Tuning a minibinder against a cyanobacterial peptidase domain

An isoleucine set in a loop, close to a tyrosine and a proline, gave this site a hydrophobic foothold among many arginines. The target was the Peptidase M15A C-terminal domain-containing protein from Cyanophyceae, and the binder was a helical miniprotein of 80 residues. All structures and binding effects here were computed, and would take experiments to confirm.

The target sequence was: MDSKLIDWNNPNSNVSKYFKVYEVTNRDLRRIPPTQEIKDRVIRLALELDKIREQWNGPIGVTSWYRPPAINRQVGGVPNSQHLNGGAADIYPIGRDGVQFEQWLDQRWSMALGYGQRSGRGFTHVDLRSGRIRWDY

The binder started as: MSILEILKETFYKAFDEERAEKLAKLLSKRVDPEFVKRFKKAVDNSNPDDDDYHQAFQEFYEIYLKNDPELQKEFFEIFD

Predicted complex (target, then binder):
Amino acid sequence: MDSKLIDWNNPNSNVSKYFKVYEVTNRDLRRIPPTQEIKDRVIRLALELDKIREQWNGPIGVTSWYRPPAINRQVGGVPNSQHLNGGAADIYPIGRDGVQFEQWLDQRWSMALGYGQRSGRGFTHVDLRSGRIRWDY
Amino acid sequence: MSILEILKETFYKAFDEERAEKLAKLLSKRVDPEFVKRFKKAVDNSNPDDDDYHQAFQEFYEIYLKNDPELQKEFFEIFD
Repeated sequence: MDSKLIDWNNPNSNVSKYFKVYEVTNRDLRRIPPTQEIKDRVIRLALELDKIREQWNGPIGVTSWYRPPAINRQVGGVPNSQHLNGGAADIYPIGRDGVQFEQWLDQRWSMALGYGQRSGRGFTHVDLRSGRIRWDY
Repeated sequence: MSILEILKETFYKAFDEERAEKLAKLLSKRVDPEFVKRFKKAVDNSNPDDDDYHQAFQEFYEIYLKNDPELQKEFFEIFD
């Protein structure tokens, strides 16, 4: 998806095949990506998530994606969170078992993944950092 | 409010209007009204970034979708 074709002010605009602007912004105007670099990372991650969506073959929801500094602080995010640069999302399988989804994703995600589901948080964190980085919450 | 209206409002928090309406129509006569009240409360009280509303969807899956493949198929088709 060309970032110039995305209407970031329209919650229903597509960022990618399966993901929409409201999933990035949580319908909060403060969470519209402010720079092209952040928009580009959001799109990069969305394209990777499209691949996961095709393989999982079931709907995937987003609890959190882009967090500007004020939002990241409010939710207790670490100061160098990858959510701050648009390259991280907290995701879950809509209408399916979250722990099983996380285990399945762990085997297929080559970049950074946080085990939120097995840590009792109800999401799996993924981000674009290279190397198979893994942690519990 | 009716079960249909409660479900519409609850799903709109998580999804676009079209999906929320389709989901509410699919489920309004197939779910226990007391579950719908608990589900709405859980979704409404969730912090989107700490996010317990996906746990509410996990409970929905366990009660209604896990052992009903016809309903599960209809549910998933709304997201295609």

That isoleucine was the target's I94, and the binder's F15, F75 and F79 initially packed against it. The binder's fourth helix ran past target T63, Y92 and G122, while its loop residues D16 and D49 met target lysine and arginine side chains. Each mutant was made from the best design so far and compared with it.

The first mutant, F79I, was predicted to weaken binding severely. In the binder's fifth helix, F79 had rested on target P59 and I94, and with isoleucine there the complex could not be modelled with confidence. A shorter, branched side chain may have been unable to cover the same surface. The mutation was dropped.

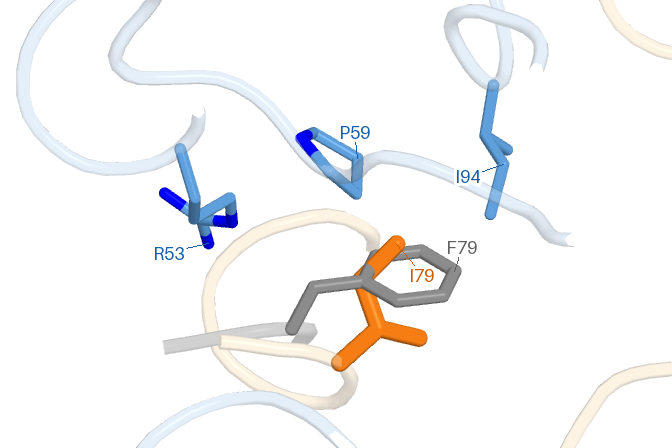
F79I near target R53, P59 and I94, with the old side chain in gray, the new one in orange and target residues in blue. Here and below, any dashes link polar atoms that lie close in one sampled model; the text follows the consensus of the predictions, so the two can differ.

With Q58R, predicted binding was essentially unchanged. This fourth-helix glutamine had hydrogen-bonded to target D97 and the backbone of G98, whereas arginine only brushed target Q117 and R121. Binder Y53 also left target Y92. Those contacts seemed dispensable, but with no gain the glutamine stayed.

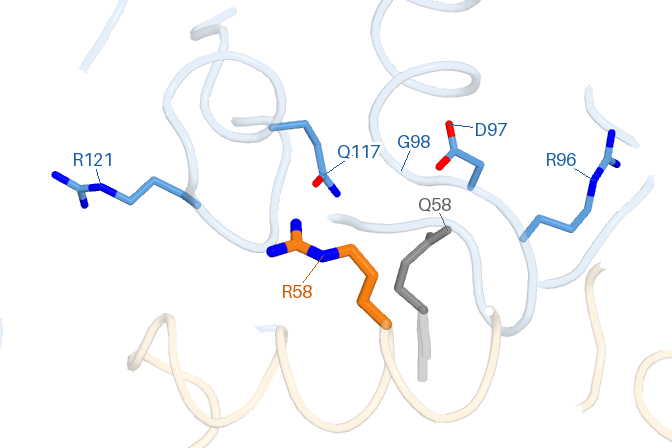
Q58R with target R96, D97, G98, Q117 and R121.

F75I was predicted to boost binding and was carried forward. The fifth-helix phenylalanine had packed on target I94, which the isoleucine hardly reached. Elsewhere, binder D51 gained a salt bridge to target R121 and binder Y61 a hydrogen bond to the target's D97 backbone, while binder Y53 and H54 left target Y92 and H54 lost its bond to the target's G122 backbone. The smaller side chain perhaps let the neighboring helix settle differently.

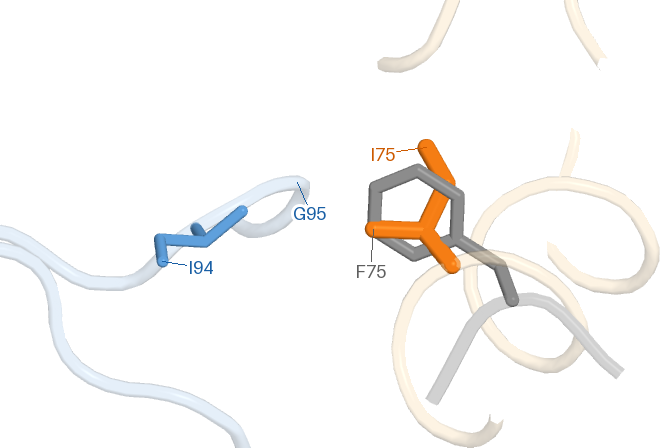
F75I beside target I94 and G95.

Next door, F76T left predicted binding about the same and was set aside. The ring had by then been lying across target N57, G58 and P59. Threonine kept only the proline contact, and binder Q72 came to rest on target R96. A large aromatic group was apparently unnecessary here.

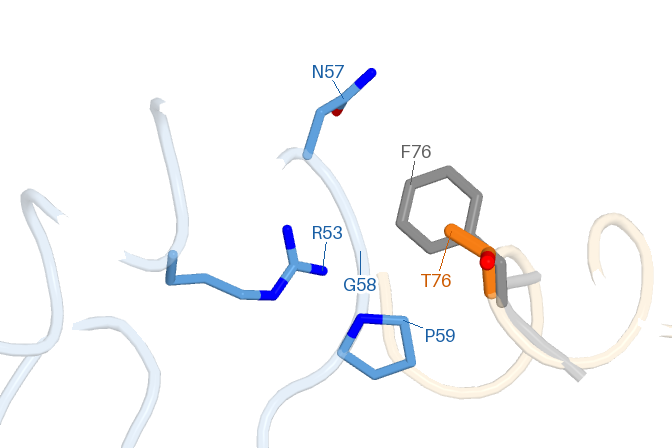
F76T with target R53, N57, G58 and P59.

The charge reversal D80K made a better predicted binder and became the best design so far. The binder's terminal aspartate had formed a salt bridge with target R53, and lysine scarcely touched that arginine. The contacts did not explain the gain, although an exposed ion pair at a chain end is often worth little.

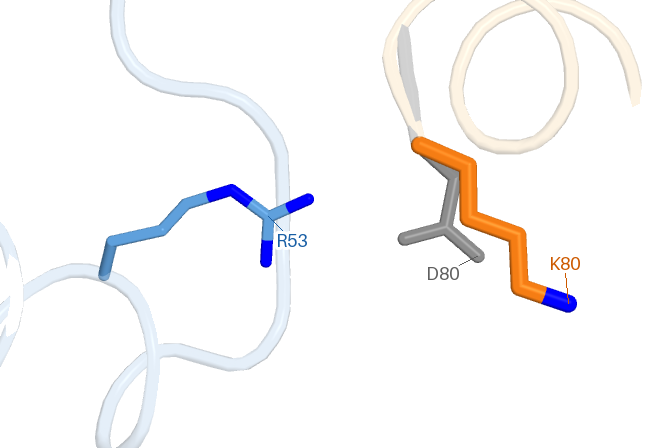
D80K near target R53.

A14L, in the binder's first helix, was predicted to diminish binding sharply and was rejected. Alanine and leucine alike only grazed target Y22, and the small shifts elsewhere, including binder F76 leaving target N57, offered no clear cause. The extra bulk may have crowded the binder's own fold or the edge of the interface.

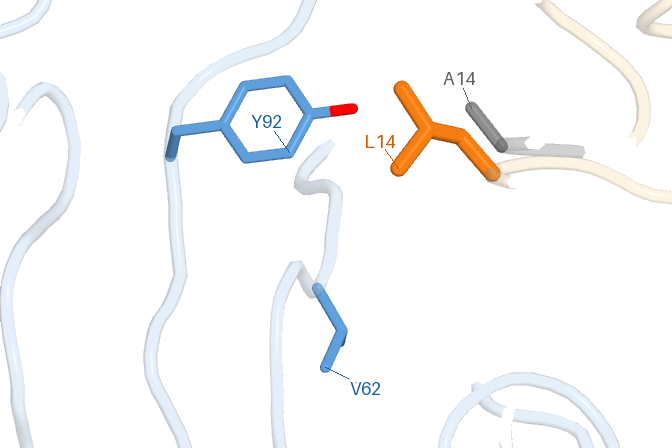
A14L with target V62 and Y92.

Predicted binding was improved by F57R, which was kept. This fourth-helix phenylalanine had made no lasting contact with the target, but arginine packed on target Y92 and hydrogen-bonded to the backbone of G122. Its long chain and polar tip plausibly suited an aromatic ring lying near an exposed carbonyl. Binder H54 also moved from target G122 toward R121, and the backbone of binder F79 gained a hydrogen bond to target R53.

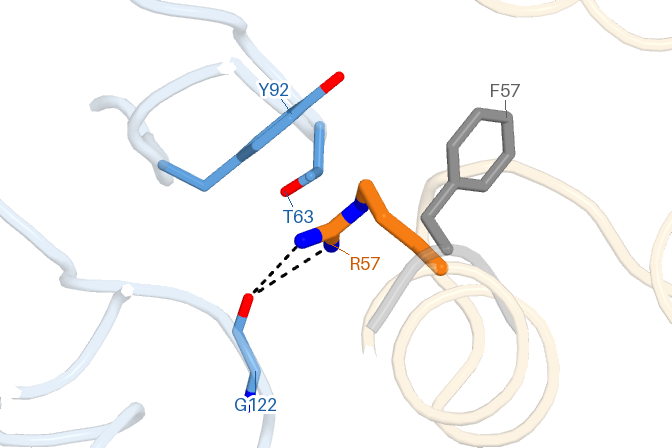
F57R with target T63, Y92 and G122.

D16Y gave a poorer predicted binder, so the aspartate remained. Both residues at this loop position packed on target Y22 and bonded to it through their backbone. Tyrosine added contact with target N12, while binder H54 lost touch with target R121. Removing a negative charge near target K20 may have cost more than the added surface returned.

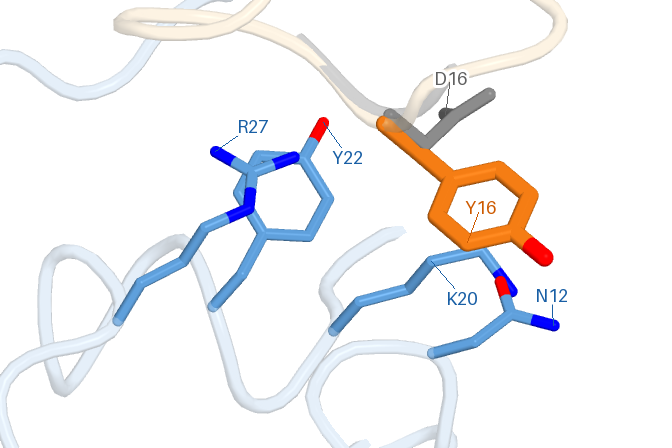
D16Y among target N12, K20, Y22 and R27.

The double mutant R57M/L65K was predicted to weaken binding greatly and was discarded. Methionine lost the hydrogen bond to target G122 and barely reached Y92. Farther along the fourth helix, leucine had only skimmed target G95, and lysine did little more at G95, R96 and D97. Losing the arginine's contacts was a plausible cause, but the two mutations could not be separated.

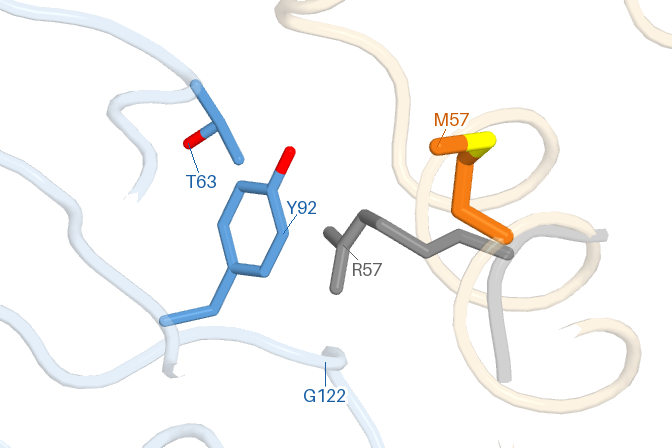
R57M with target T63, Y92 and G122.

Predicted binding was also reduced by the more conservative R57K. Lysine retained the positive charge and the packing on target Y92, but lacked the hydrogen bond to the G122 backbone, and binder R19 moved close to the like-charged target K20. Charge alone seemed insufficient, pointing to the reach and hydrogen bonding of the guanidinium group. Arginine stayed.

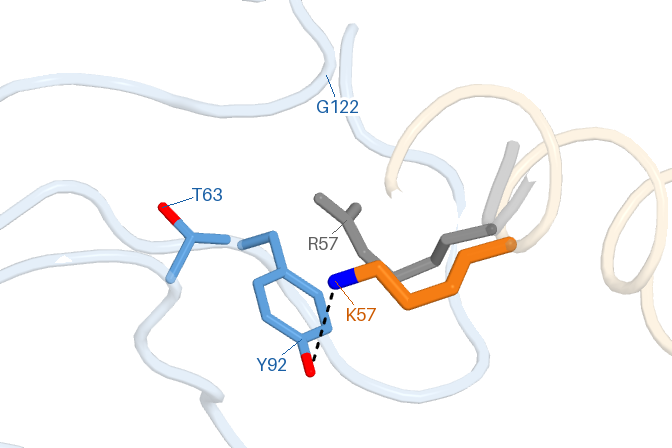
R57K with target T63, Y92 and G122.

K13R was predicted to diminish binding and was not adopted. Lysine and arginine at this first-helix position both made only glancing contact with target N26 and R27, leaving the loss without a visible explanation.

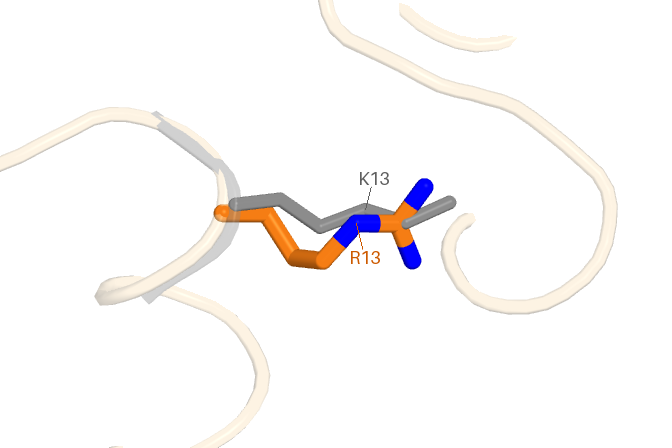
K13R, with no target residue close enough to be drawn.

F79L was a much poorer predicted binder. Leucine still packed on target P59 and I94, but the backbone hydrogen bond to target R53 disappeared. More distant contacts rearranged too: binder P48 left target N26 and T63, and binder D51 lost its salt bridge to R121, despite new contacts from binder D49 and H54. Taken with F79I, this suggested that the broad, flat ring helped seat the whole binder. Phenylalanine was retained.

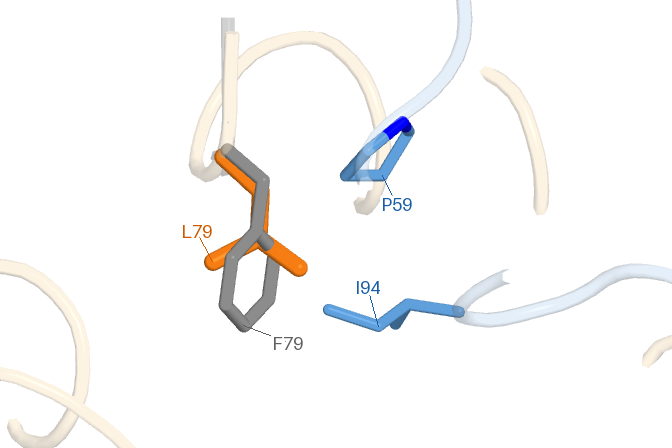
F79L against target P59 and I94.

F15Y made no appreciable difference to predicted binding and was left out. In this binder loop, tyrosine preserved the packing on target I94 and the backbone bond to R27, and added a hydrogen bond to target Y92. Meanwhile, binder F79 lost its bond to target R53, and binder R19 approached target K20. The new bond may simply have repaid the cost of taking a hydroxyl out of water.

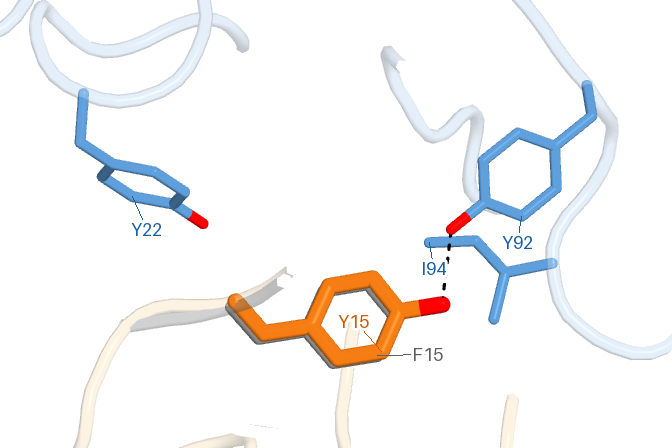
F15Y with target Y22, Y92 and I94.

Together, H54N/F76T were predicted to strengthen binding, and both entered the best design so far. The fourth-helix histidine had packed on target T63, R121 and F123, while asparagine touched only T63. Threonine again kept just target P59. Binder D49 gained a backbone-to-backbone hydrogen bond with target T63, perhaps because its loop could sit closer. The earlier neutral result for F76T hinted at a role for H54N, but H54N was never tested alone.

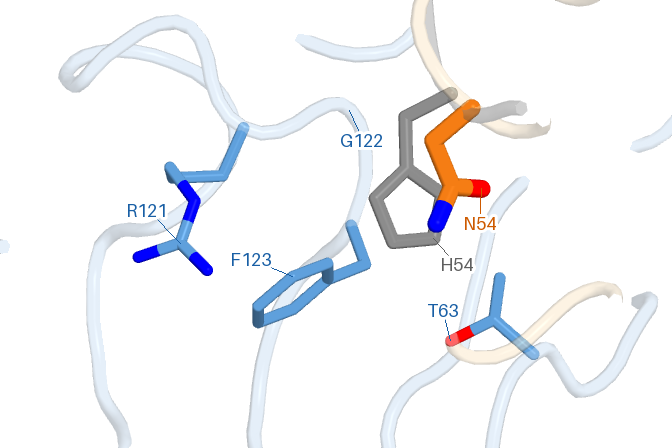
H54N with target T63, R121, G122 and F123.

Predicted binding held steady with Q58M, which was not kept. The glutamine was now packing on target G122, and methionine extended that contact to R121. Binder Q55 gained a hydrogen bond to the target's G120 backbone, while binder N54 left target T63. These changes may have cancelled out.

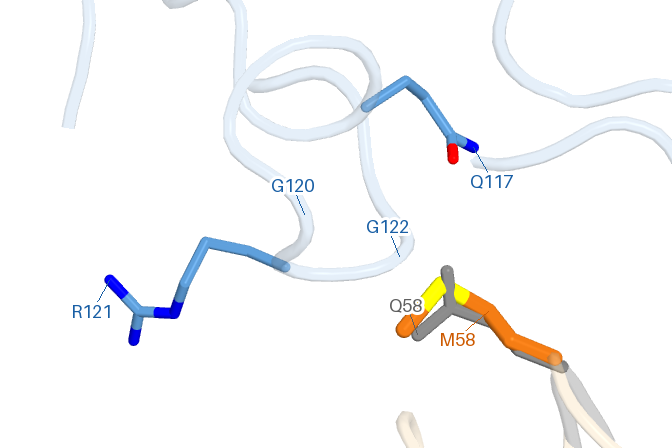
Q58M with target Q117, G120, R121 and G122.

L65I likewise left predicted binding unchanged. Isoleucine packed on target G95, which leucine had barely met, and binder I75 joined it there. Closer contact with this glycine seemed to offer little, and leucine stayed.

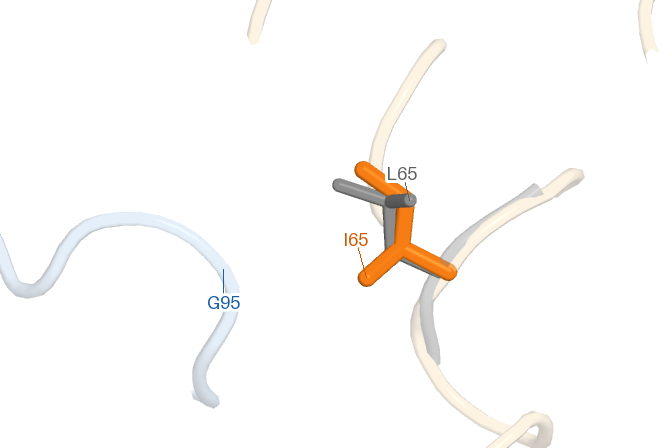
L65I beside target G95.

D49S/Y61M was predicted to diminish binding drastically and was rejected. From its loop, D49 had made a salt bridge to target R31, hydrogen bonds to T63 and S64, and contact with V75; serine kept only faint contact with this patch. In the fourth helix, methionine still lay on target G95, R96 and D97, but lacked tyrosine's hydrogen bond to the D97 backbone. Either loss, or both, could have been responsible.

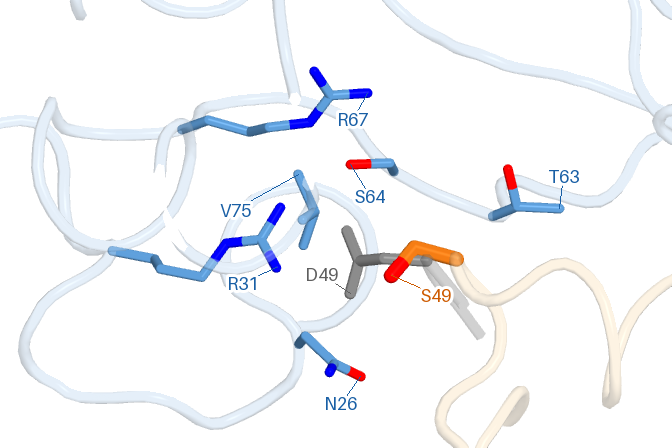
D49S among target N26, R31, T63, S64, R67 and V75.

For Y12K/F15Y, predicted binding was about the same, and neither mutation was kept. In the first helix, lysine preserved the backbone hydrogen bond to target R27 but gave up tyrosine's packing and side-chain bond to it. Binder Y15 again bonded to target Y92. Since F15Y had been neutral earlier, the ring at position 12 appeared to be expendable.

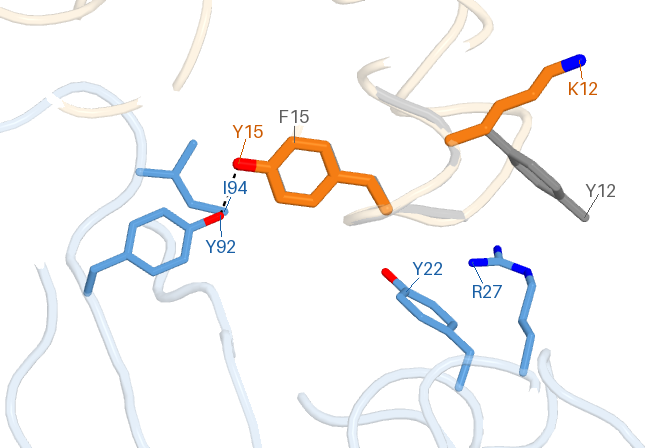
Y12K/F15Y with target Y22, R27, Y92 and I94.

N45T/Q58M produced no real change in predicted binding and was also passed over. Neither asparagine nor threonine at loop position 45 engaged the target steadily. Methionine once more added target R121 to the G122 contact, and binder Q55 bonded to the target's G120 backbone, much as with Q58M alone.

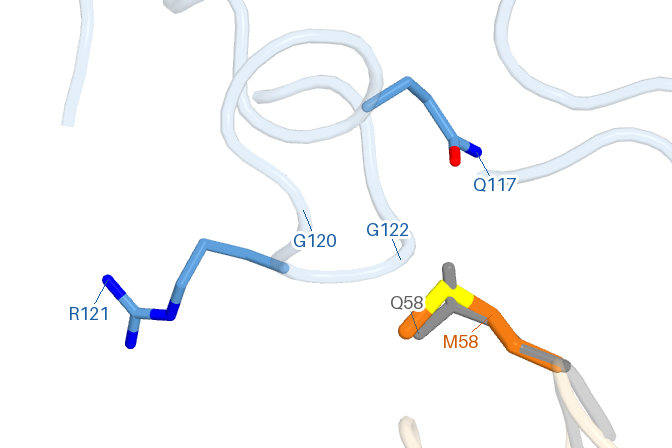
Q58M with target Q117, G120, R121 and G122.

The best design overall carried H54N/F57R/F75I/F76T/D80K. It was a far better predicted binder than the starting design, and its interface was modelled with confidence.

Its sequence was: MSILEILKETFYKAFDEERAEKLAKLLSKRVDPEFVKRFKKAVDNSNPDDDDYNQARQEFYEIYLKNDPELQKEITEIFK

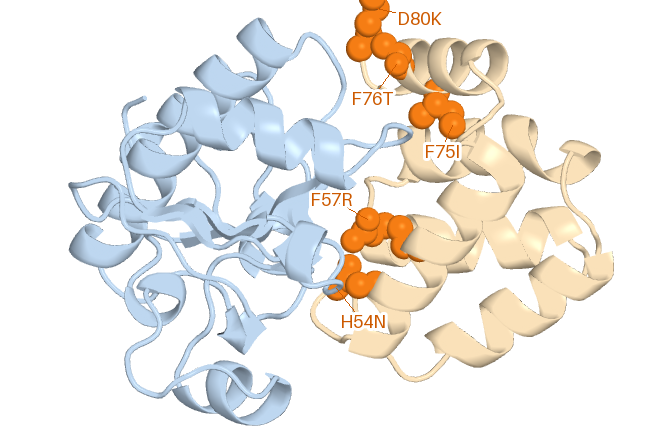
The final complex, with the target in pale blue, the binder in pale orange and side chains that differ from the start as orange spheres.

For this target, the predictions favored phenylalanine at binder position 79, over target P59 and I94, and arginine at 57, reaching target Y92 and the G122 backbone. They favored aspartate at 16, near target K20 and Y22, and keeping D49 with Y61, which engaged the target's R31/T63/S64 patch and G95–D97 loop respectively, though those two were only changed together. Either phenylalanine or tyrosine served at 15, against target I94 and R27. Smaller side chains were preferred at 75 and at 54 and 76 as a pair, as was lysine at 80, while positions 12, 45 and 58 tolerated the changes tried. The predictions argued against aliphatic replacements at 79, lysine at 57, tyrosine at 16, leucine at 14 and arginine at 13, and gave little reason to add contacts for their own sake.